The target is a putative hesB-like domain-containing protein from Bacillales.

Target sequence: MNLTIEGKNYLMQVMEGQAPKLLRFYGTEGCCGVNVQVEIAEPTMQDTVQLVDGLEIAIQDQVIPILKDVTIHAEEEDGQMGLVLQGYSPTSC

Starting binder sequence: PRRERRARRALRLLIRVLRRLKSKRARRYLREARRLVRDNPSARMMADLAEETWRRLRAGEEVEAVMLPYEPSGSLILLLGEGMAGEEEEDDQ

Predicted structure:
């Protein structure tokens, strides 16, 4: 998993004061396999906390392979910032 | 090109809905967003998930983050926590 400068700066900003909660990626069962979801929560026993460019991100073990080449970026849209997950889109059946 | 512009316009409407929960225009924005992307399966999934999230937030559920599929970029993560006052117009700036 990679982090752009924009993604890092925005993620640092929004996660300020959230400890011990992290940006957490996890899987849910979809009809065509595992879908990736996001939350702000404490890591679970099923997670690996990865250090991405100095930031801790919680990733459930089952979605690590799905996210290995994914990049977290940030964009402004309509005056509001958001994180962009480049290289992943949910699949539906 | 036109397909992407429509999807981006729909995304802007959906962001307004999720970040301005008390907006009197929310249902109109949802309808317009769906119209813009009716022939785009990925963008329809984006709109469906955003509407579901909006209904959960209106019902009083705490939703701190949501991942919206958005082609061609991948996915957009909106952080909906304490930064979403909803009632304050100054937050739109």
């Amino acid at each position: 998993m990679n982090l752009t400068i924009e993604g890092k700066n925005y993620l640092m900003q929004v996660m300020e004061g959230q400890a011990p909660k992290l940006l957490r990626f996890y899987g849910t069962e979809g009809c065509c396999g595992v879908n990736v979801q996001v939350e702000i929560a404490e890591p679970t026993m099923q997670d690996t906390v990865q250090l991405v460019d100095g930031l801790e991100i919680a990733i459930q073990d089952q979605v690590i392979p799905i996210l290995k080449d994914v990049t977290i970026h940030a964009e402004e849209e309509d005056g509001q910032m958001g994180l962009v997950l480049q290289g992943y889109s949910p699949t539906s059946c | 090109p036109r397909r992407e512009r429509r999807a981006r316009r729909a995304l802007r409407l959906l962001i307004r809905v999720l970040r301005r929960l008390k907006s009197k225009r929310a249902r109109r924005y949802l309808r317009e967003a769906r119209r813009l992307v009716r022939d785009n399966p990925s963008a329809r999934m984006m709109a469906d998930l955003a509407e579901e999230t909006w209904r959960r937030l209106r019902a009083g559920e705490e939703v701190e983050a949501v991942m919206l599929p958005y082609e061609p970029s991948g996915s957009l993560i909106l952080l909906l926590g304490e930064g979403m006052a909803g009632e304050e117009e100054e937050d739109d700036q």

All structures and effects on binding described here come from computation, not from measurement.

## Design 1: Gly74 to Pro

Changing binder Gly74 to Pro makes the modelled interaction much weaker than in the starting design. Gly74, in the binder's second strand, forms a backbone hydrogen bond with target Ser89, whereas the variant cannot be placed reliably on the target. Proline has no amide hydrogen and restricts the backbone, so it plausibly disrupts strand pairing here. The starting sequence remains the working design.

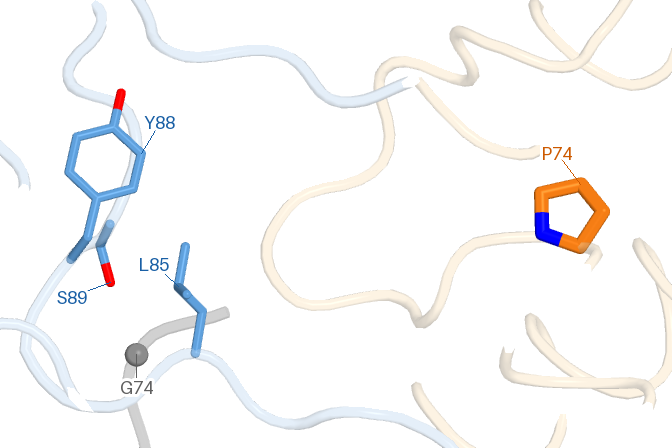
Gly74 to Pro, overlaid on the earlier pose, with the old residue in gray, the new one in orange and target Leu85, Tyr88 and Ser89 in blue. The close-ups each come from a single predicted structure, whose polar contacts are dashed; the description keeps to bonds found in a majority of the models.

## Design 2: Glu71 to Gly

With Glu71 to Gly, in the binder's first strand, predicted affinity is higher. The glutamate has no lasting contact with the target, and the glycine only grazes target Ser89. The gains lie elsewhere: binder Ser73 forms backbone hydrogen bonds with target Gly87 and Tyr88, and binder Glu64 forms a salt bridge with target Lys21. Glycine's flexibility may let the turn between the binder's strands settle against the target loop. This becomes the working design.

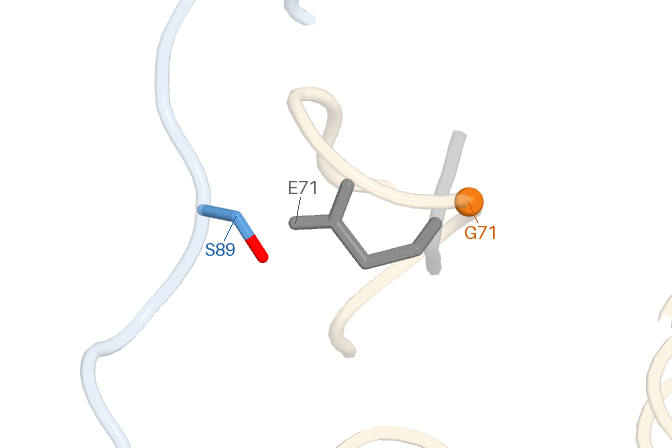
Glu71 to Gly, beside target Ser89.

## Design 3: Glu64 to Asp

Glu64 to Asp, in the binder loop before the first strand, scores below the working design. Both side chains rest against target Ile40, but aspartate, one methylene shorter, loses the salt bridge to target Lys21. That loss may contribute in this setting, although several binder methionines also change their contacts, so the cause is uncertain. Glu64 stays.

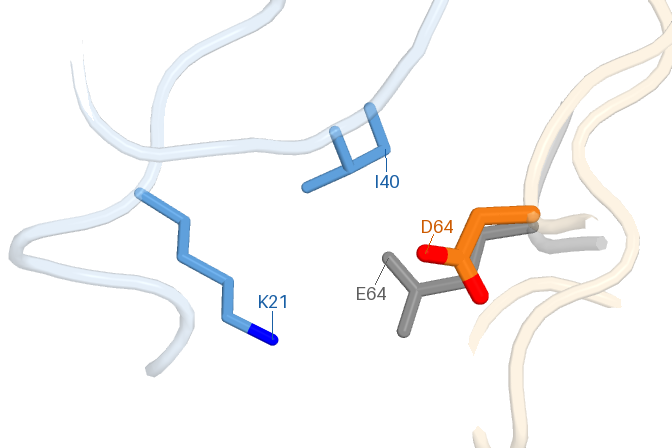
Glu64 to Asp, with target Lys21 and Ile40.

## Design 4: Positions 70, 71 and 75

A design combining Tyr70 to Phe, Gly71 to Asn and Ser75 to Arg is expected to be a much weaker binder. In the binder's first strand, Tyr70 hydrogen bonds to target Glu75 and Glu77 and lies against target Val84. Phenylalanine, which lacks the hydroxyl, keeps none of this, and Asn71 finds no partner.

In the second strand, Ser75 pairs with the backbone of target Leu85 and Tyr88, while the arginine only brushes target Leu83 and Val84. Both strands thus lose hydrogen bonds, and the decline cannot be assigned to one edit. None is kept.

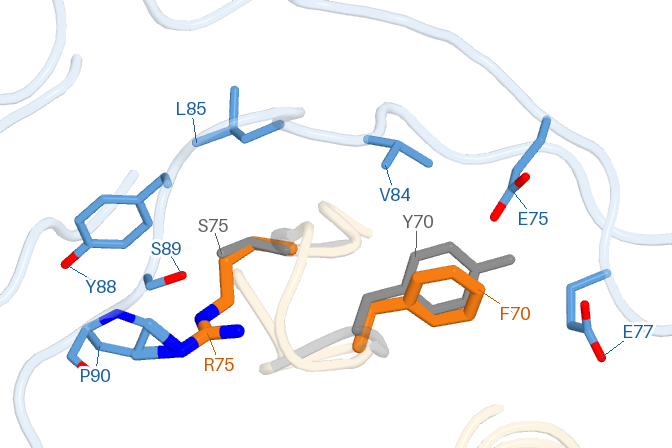
Ser75 to Arg and Tyr70 to Phe, among target Glu75, Glu77, Val84, Leu85 and Tyr88 through Pro90.

## Design 5: Arg16 to Pro

Predicted affinity is lower with Arg16 to Pro, in the binder's first helix. The arginine's salt bridge to target Asp78 disappears, and proline offers no contact in its place. Nearby, binder Arg12 loses its packing against target Asp78, as does binder Ile15 against target Gln80. The cost may reflect both the missing charge and proline's tendency to distort a helix. The edit is dropped.

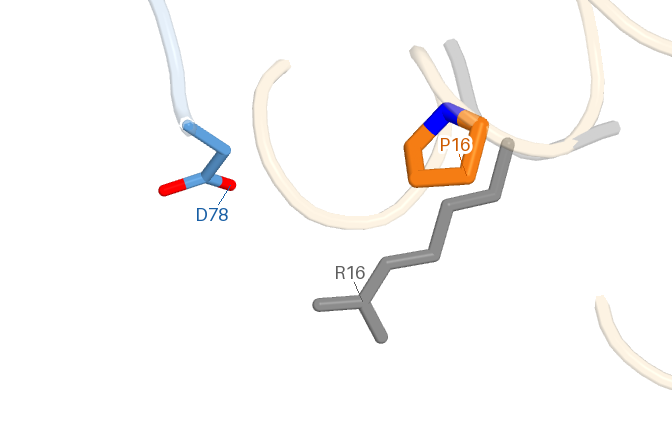
Arg16 to Pro, beside target Asp78.

## Design 6: Ser75 to Arg

On its own, binder Ser75 to Arg makes the design less likely to bind, by the model. Arginine keeps the backbone pairing with target Leu85 and lies along target Leu85, Tyr88 and Pro90, but the hydrogen bonds to the Tyr88 backbone are gone. A small serine probably allows a close approach that added side-chain contact cannot replace. The decline is smaller than in design 4, suggesting that the edits at 70 and 71 together add to the damage there. Ser75 is retained.

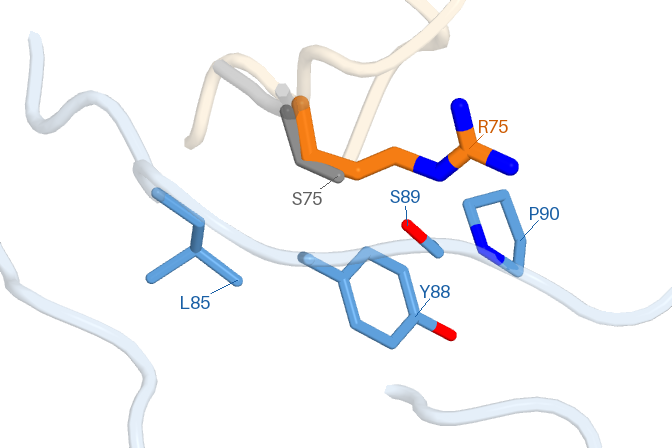
Ser75 to Arg, with target Leu85, Tyr88, Ser89 and Pro90.

## Design 7: Gly83 to Thr

Binder Gly83 to Thr leaves predicted affinity about the same. The position lies in the loop after the second strand, and neither residue holds a contact with the target, which probably explains why adding a branched side chain matters so little. The working design is unchanged.

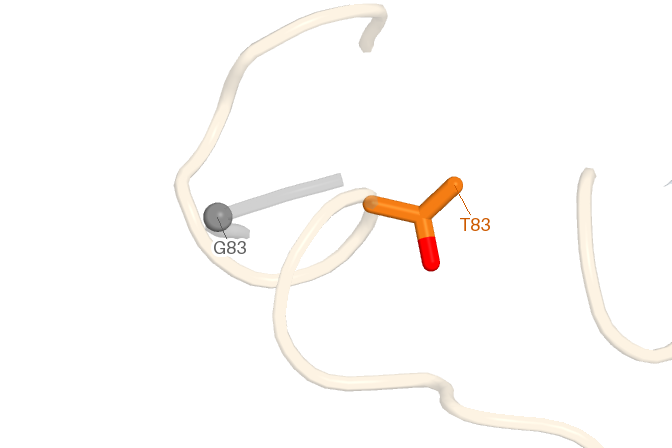
Gly83 to Thr, with the earlier binder overlaid on the new pose and no target residue near enough to show.

## Design 8: Leu76 to Phe

The modelled interaction gets stronger with Leu76 to Phe, in the binder's second strand. Leucine contacts only target Gly82, while the ring also reaches target Glu77 and Val84. A glycine leaves room on a strand's surface, and a broad aromatic side chain appears to fill it more completely.

Among the accompanying changes, binder Arg8 gains a salt bridge to target Glu75 and binder Leu78 meets target Gln80, while binder Tyr70 loses its contacts with target Glu75 and Val84. The working design now carries Gly71 and Phe76.

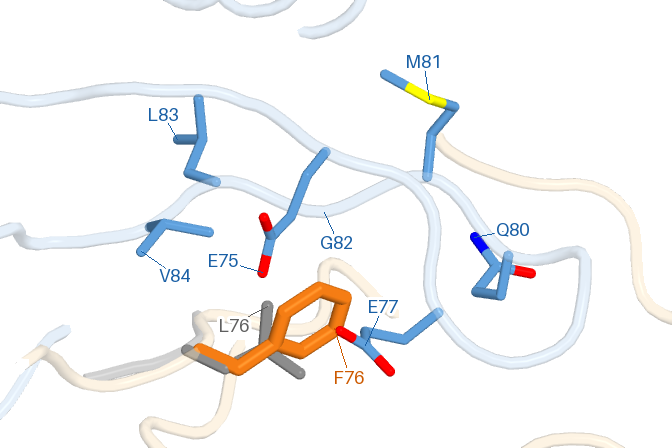
Leu76 to Phe, with target Glu75, Glu77 and Gln80 through Val84.

## Design 9: Glu64 to Asp alongside Phe76

With Phe76 in place, binder Glu64 to Asp scores about level with the working design. As in design 3, the shorter acid stays against target Ile40 and gives up the salt bridge to target Lys21. The same local loss now has no clear cost, so the bridge does not seem essential. The contacts do not explain the difference between the two results, and the edit is not adopted here.

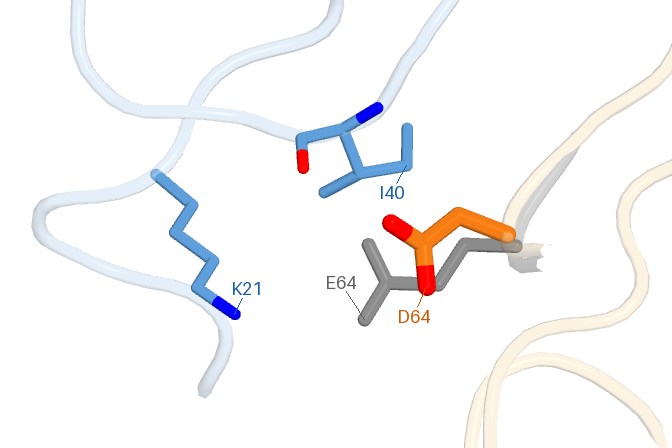
Glu64 to Asp in the Phe76 binder, near target Lys21 and Ile40.

## Design 10: Ser42 to Arg

Ser42 to Arg, in the binder's third helix, is expected to give a weaker binder. Serine only skims target Ser89, Pro90 and Ser92, whereas arginine hydrogen bonds to Ser89 and to the backbone of Pro90. Meanwhile, binder Arg19 trades its hydrogen bond with target Gln80 for one with the backbone of target Asp78. These contacts give no clear reason for the decline, and they show that added hydrogen bonds need not improve a prediction. Ser42 stays.

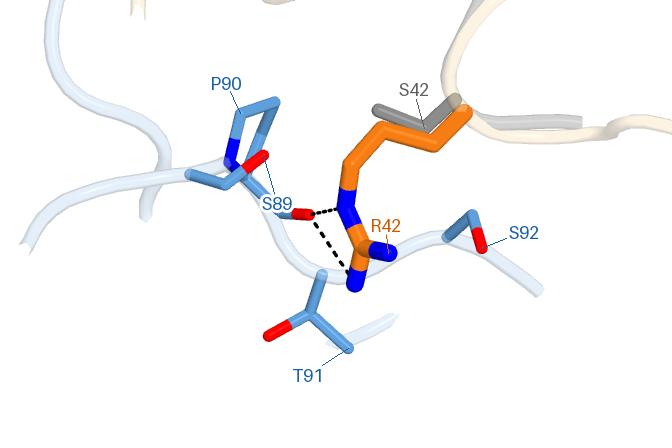
Ser42 to Arg, beside target Ser89, Pro90, Thr91 and Ser92.

## Design 11: Positions 64, 75 and 84

Together, the binder edits Glu64 to Asp, Ser75 to Tyr and Met84 to Leu give much lower predicted affinity. Asp64 again lacks the bridge to target Lys21, and loop residue 84 moves from target Val14 to target Gln18 and Ile40. Tyr75 lies against target Tyr88, Ser89 and Pro90 but loses serine's hydrogen bond to the Tyr88 backbone. Binder Met67 also parts from target Phe25 and Leu85.

Since Asp64 alone is neutral in this background, bulk at 75 is a reasonable suspect, although Leu84 may share the blame. All three edits are discarded.

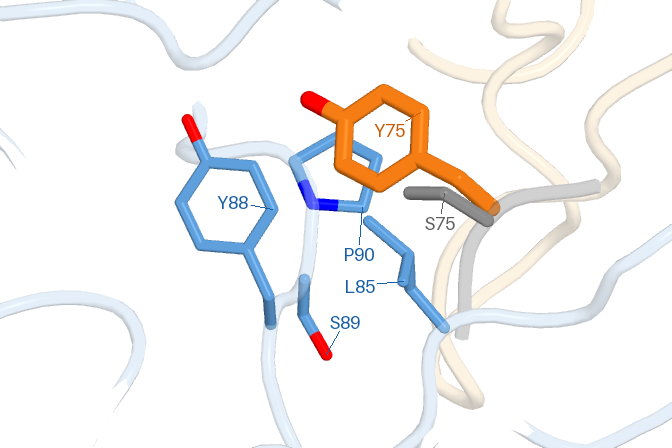
Ser75 to Tyr, with target Leu85, Tyr88, Ser89 and Pro90.

## Design 12: Ala85 to Leu

After binder Ala85 to Leu, the modelled interaction is essentially unchanged. Alanine, in the binder's trailing loop, has no stable partner, and leucine reaches just far enough to graze target Gln80. Such a glancing contact probably buries little of the added hydrophobic surface. The edit is not carried forward.

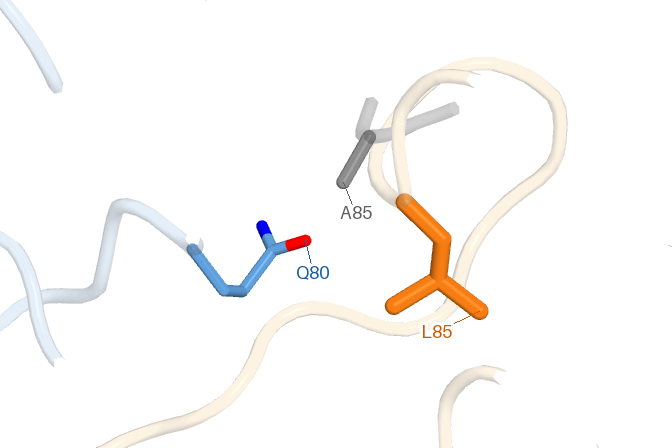
Ala85 to Leu, near target Gln80.

## Design 13: Arg12 to Lys

With Arg12 to Lys in its first helix, the binder is about as likely to bind as before, by the model. Lysine stays against target Asp78 but loses the salt bridge to target Glu77. Keeping a positive charge near these acids may be enough, especially as binder Arg8 also pairs with target Glu77. The working design keeps Arg12.

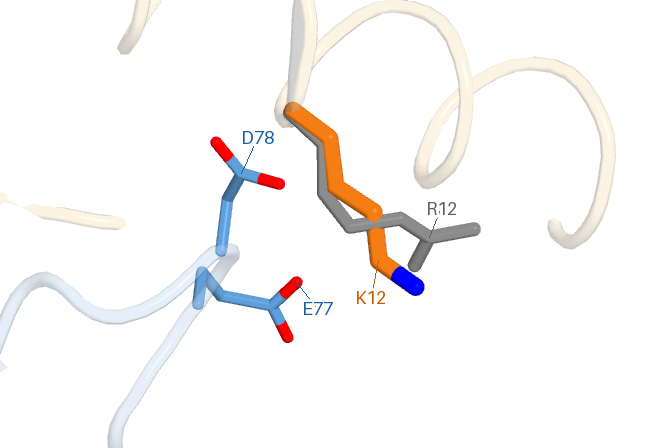
Arg12 to Lys, with target Glu77 and Asp78.

## Design 14: Ala85 to Val

Binder Ala85 to Val makes no real difference to predicted affinity. Neither residue engages the target in a lasting way. Taken with the leucine variant, this suggests that the loop position has little to gain from a larger hydrophobic side chain. Ala85 remains.

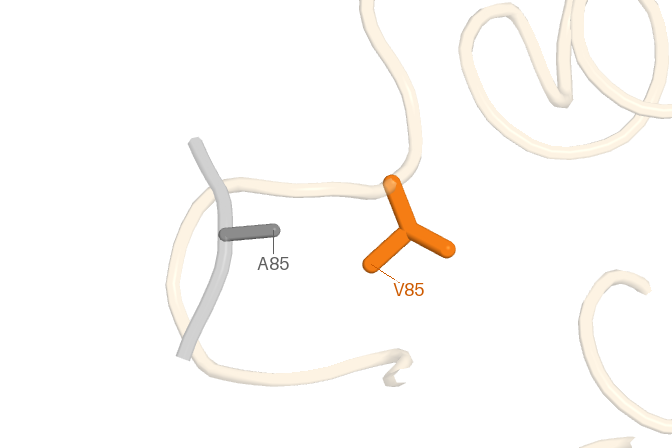
Ala85 to Val, with the earlier binder superimposed on the new pose and no target residue within drawing range.

## Design 15: Positions 75, 84 and 86

The binder with Ser75 to Leu, Met84 to Val and Gly86 to Thr scores below the working design. Leu75 keeps the backbone pairing with target Leu85 and contacts target Tyr88 and Pro90, but loses the hydrogen bond to the Tyr88 backbone. In the trailing loop, Val84 gives up target Val14 for a faint contact with target Gln80, and position 86 stays unengaged.

Some contacts form elsewhere, but binder Met67 loses target Leu85 and Tyr88, and binder Pro69 loses target Pro90. The pattern again suggests crowding at 75, though the edits are not separated. None is retained.

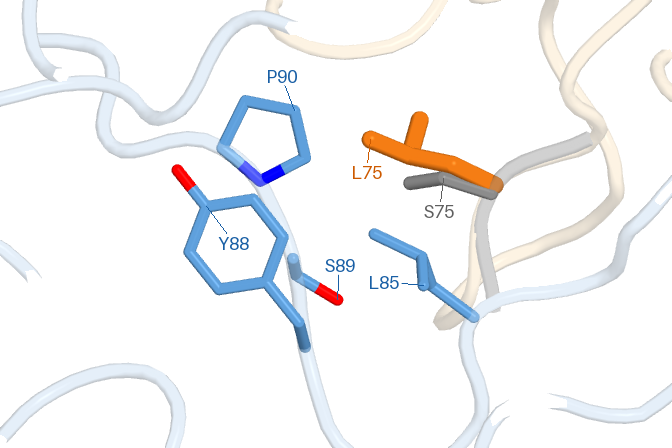
Ser75 to Leu, with target Leu85, Tyr88, Ser89 and Pro90.

## Design 16: Positions 8, 12 and 16

Arg8 to Tyr, Arg12 to Ala and Arg16 to Val, all on one face of the binder's first helix, make the modelled interaction far weaker. The arginines form salt bridges with target Glu75, Glu77 and Asp78, and all of these vanish. Ala12 still sits against target Asp78, while Tyr8 and Val16 make only marginal contact. No single edit is isolated, but the contrast with the tolerated lysine at 12 suggests that this acidic patch needs positive charge opposite it. The arginines stay.

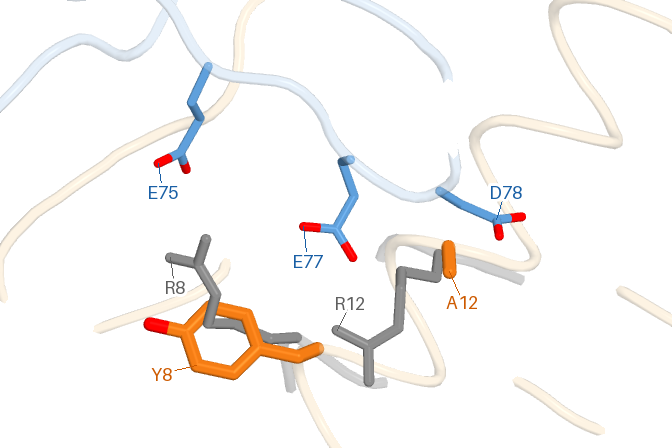
Arg12 to Ala and Arg8 to Tyr, facing target Glu75, Glu77 and Asp78.

## Design 17: Positions 45, 64 and 71

Combining Met45 to Arg, Glu64 to Trp and Gly71 to Thr is expected to give a far weaker binder. Met45, in the binder's third helix, rests on target Pro90, whereas arginine only brushes target Thr91 and Ser92. Trp64 keeps contact with target Ile40 but cannot form the salt bridge to target Lys21. Thr71 loses glycine's light contact with target Tyr88 and Ser89.

Lost nonpolar contact at 45, bulk at 64 and a stiffer backbone at 71 could each contribute. The working design takes none of them.

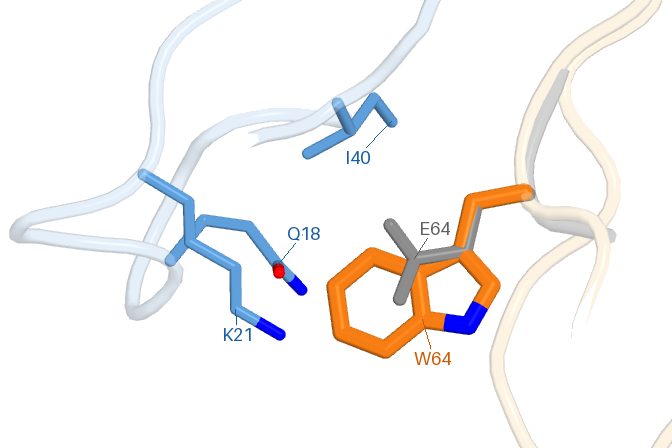
Glu64 to Trp, with target Gln18, Lys21 and Ile40.

## Design 18: Ile15 to Asn

The single binder edit Ile15 to Asn makes the design much less likely to bind, by the model. Isoleucine, set among the first helix's arginines, lies against target Glu77 and Gln80, and asparagine holds neither. The binder shifts on the target: its Arg8 loses the salt bridges to target Glu75 and Glu77, and its Leu11 also leaves Glu77. New contacts, such as binder Arg25 with target Gln80, do not compensate.

Isoleucine probably seats the helix by covering the nonpolar stems of the target's polar side chains, a job that suits asparagine poorly. Ile15 is kept.

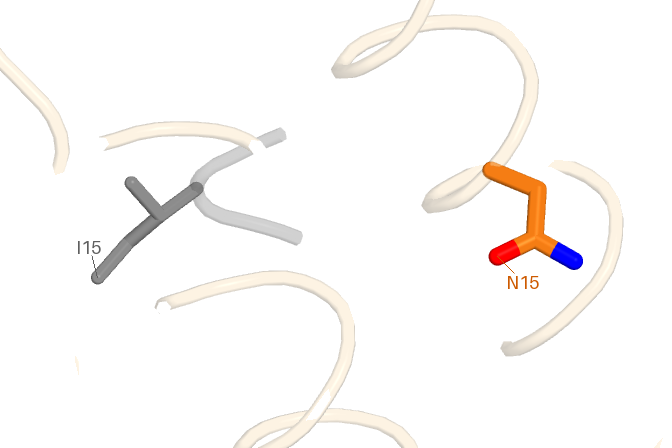
Ile15 to Asn, with the earlier binder overlaid on the new pose and no target residue close enough to appear.

## Design 19: Positions 42, 64 and 74

Predicted affinity is higher when the binder edits Ser42 to Arg, Glu64 to Asp and Gly74 to Lys are made together. Gly74 has only faint contacts along target Leu85 through Tyr88, while Lys74 forms a backbone hydrogen bond with Tyr88. Asp64 loses target Lys21 but stays against target Ile40, adding a hydrogen bond to its backbone and a contact with target Glu39. Arg42, like serine, merely skims the target, and binder Met45 regains target Ser92.

Alone, Arg42 is unfavorable and Asp64 neutral in this background, so Lys74 may matter, perhaps by firming up the strand pairing. It is never tested alone, however, and the gain belongs to the combination. All three edits are carried forward.

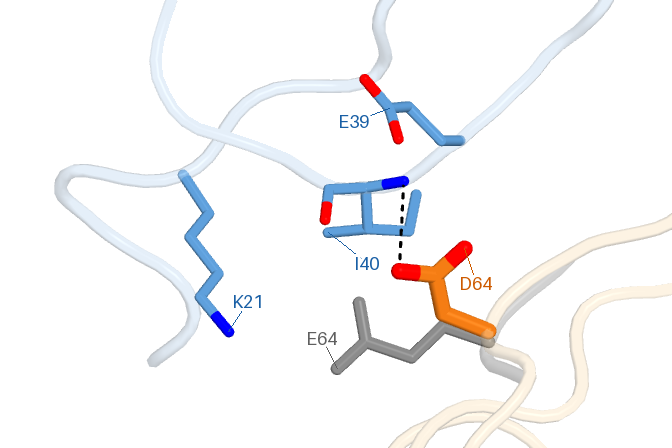
Glu64 to Asp, with target Lys21, Glu39 and Ile40.

## What the predictions favor

Design 19 is the best of the series, with much higher predicted affinity than the start. It carries Ser42 to Arg, Glu64 to Asp, Glu71 to Gly, Gly74 to Lys and Leu76 to Phe.

Final binder sequence: PRRERRARRALRLLIRVLRRLKSKRARRYLREARRLVRDNPRARMMADLAEETWRRLRAGEEVDAVMLPYGPSKSFILLLGEGMAGEEEEDDQ

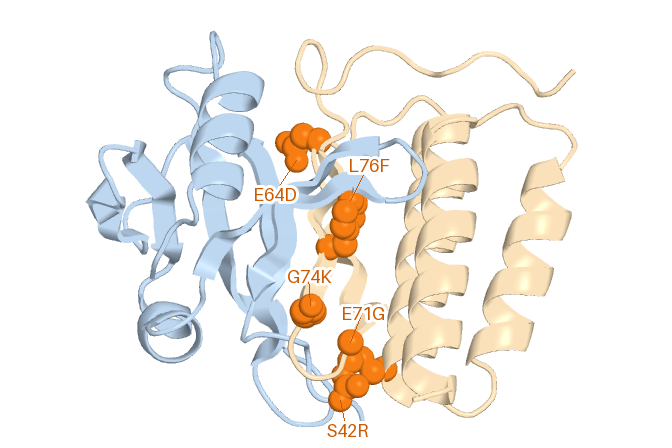
The final complex, with the target in pale blue, the binder in pale orange and side chains that differ from the start as orange spheres.

The predictions favor a binder whose residues 73 to 77 pair, backbone to backbone, with the target stretch from Leu83 to Tyr88. Binder position 75 does best as a small serine, since every design with arginine, tyrosine or leucine there scores lower, although only arginine is tested alone. Glycine is preferred at 71, and an aromatic ring at 76 suits the space over target Gly82. Position 74 can accommodate lysine, but proline should be avoided.

Beside this pairing, binder Met67 and Ile77 cover a hydrophobic patch that includes target Phe25, Val38 and Leu85, while binder Met45 and Pro69 meet target Pro90. Nonpolar side chains look appropriate at these positions, though that rests on modelled contacts rather than individual edits.

Opposite target Glu75, Glu77 and Asp78, the predictions favor an unbroken helix with positive charges at binder positions 8, 12 and 16 and a hydrophobic residue at 15. Lysine can serve at 12, but stripping the charges, putting proline at 16 or placing asparagine at 15 lowers predicted affinity. The effects of binder Arg42 and Asp64 depend on the surrounding sequence and are best judged in combination, while the edits tried at binder loop positions 83 and 85 offer no predicted benefit.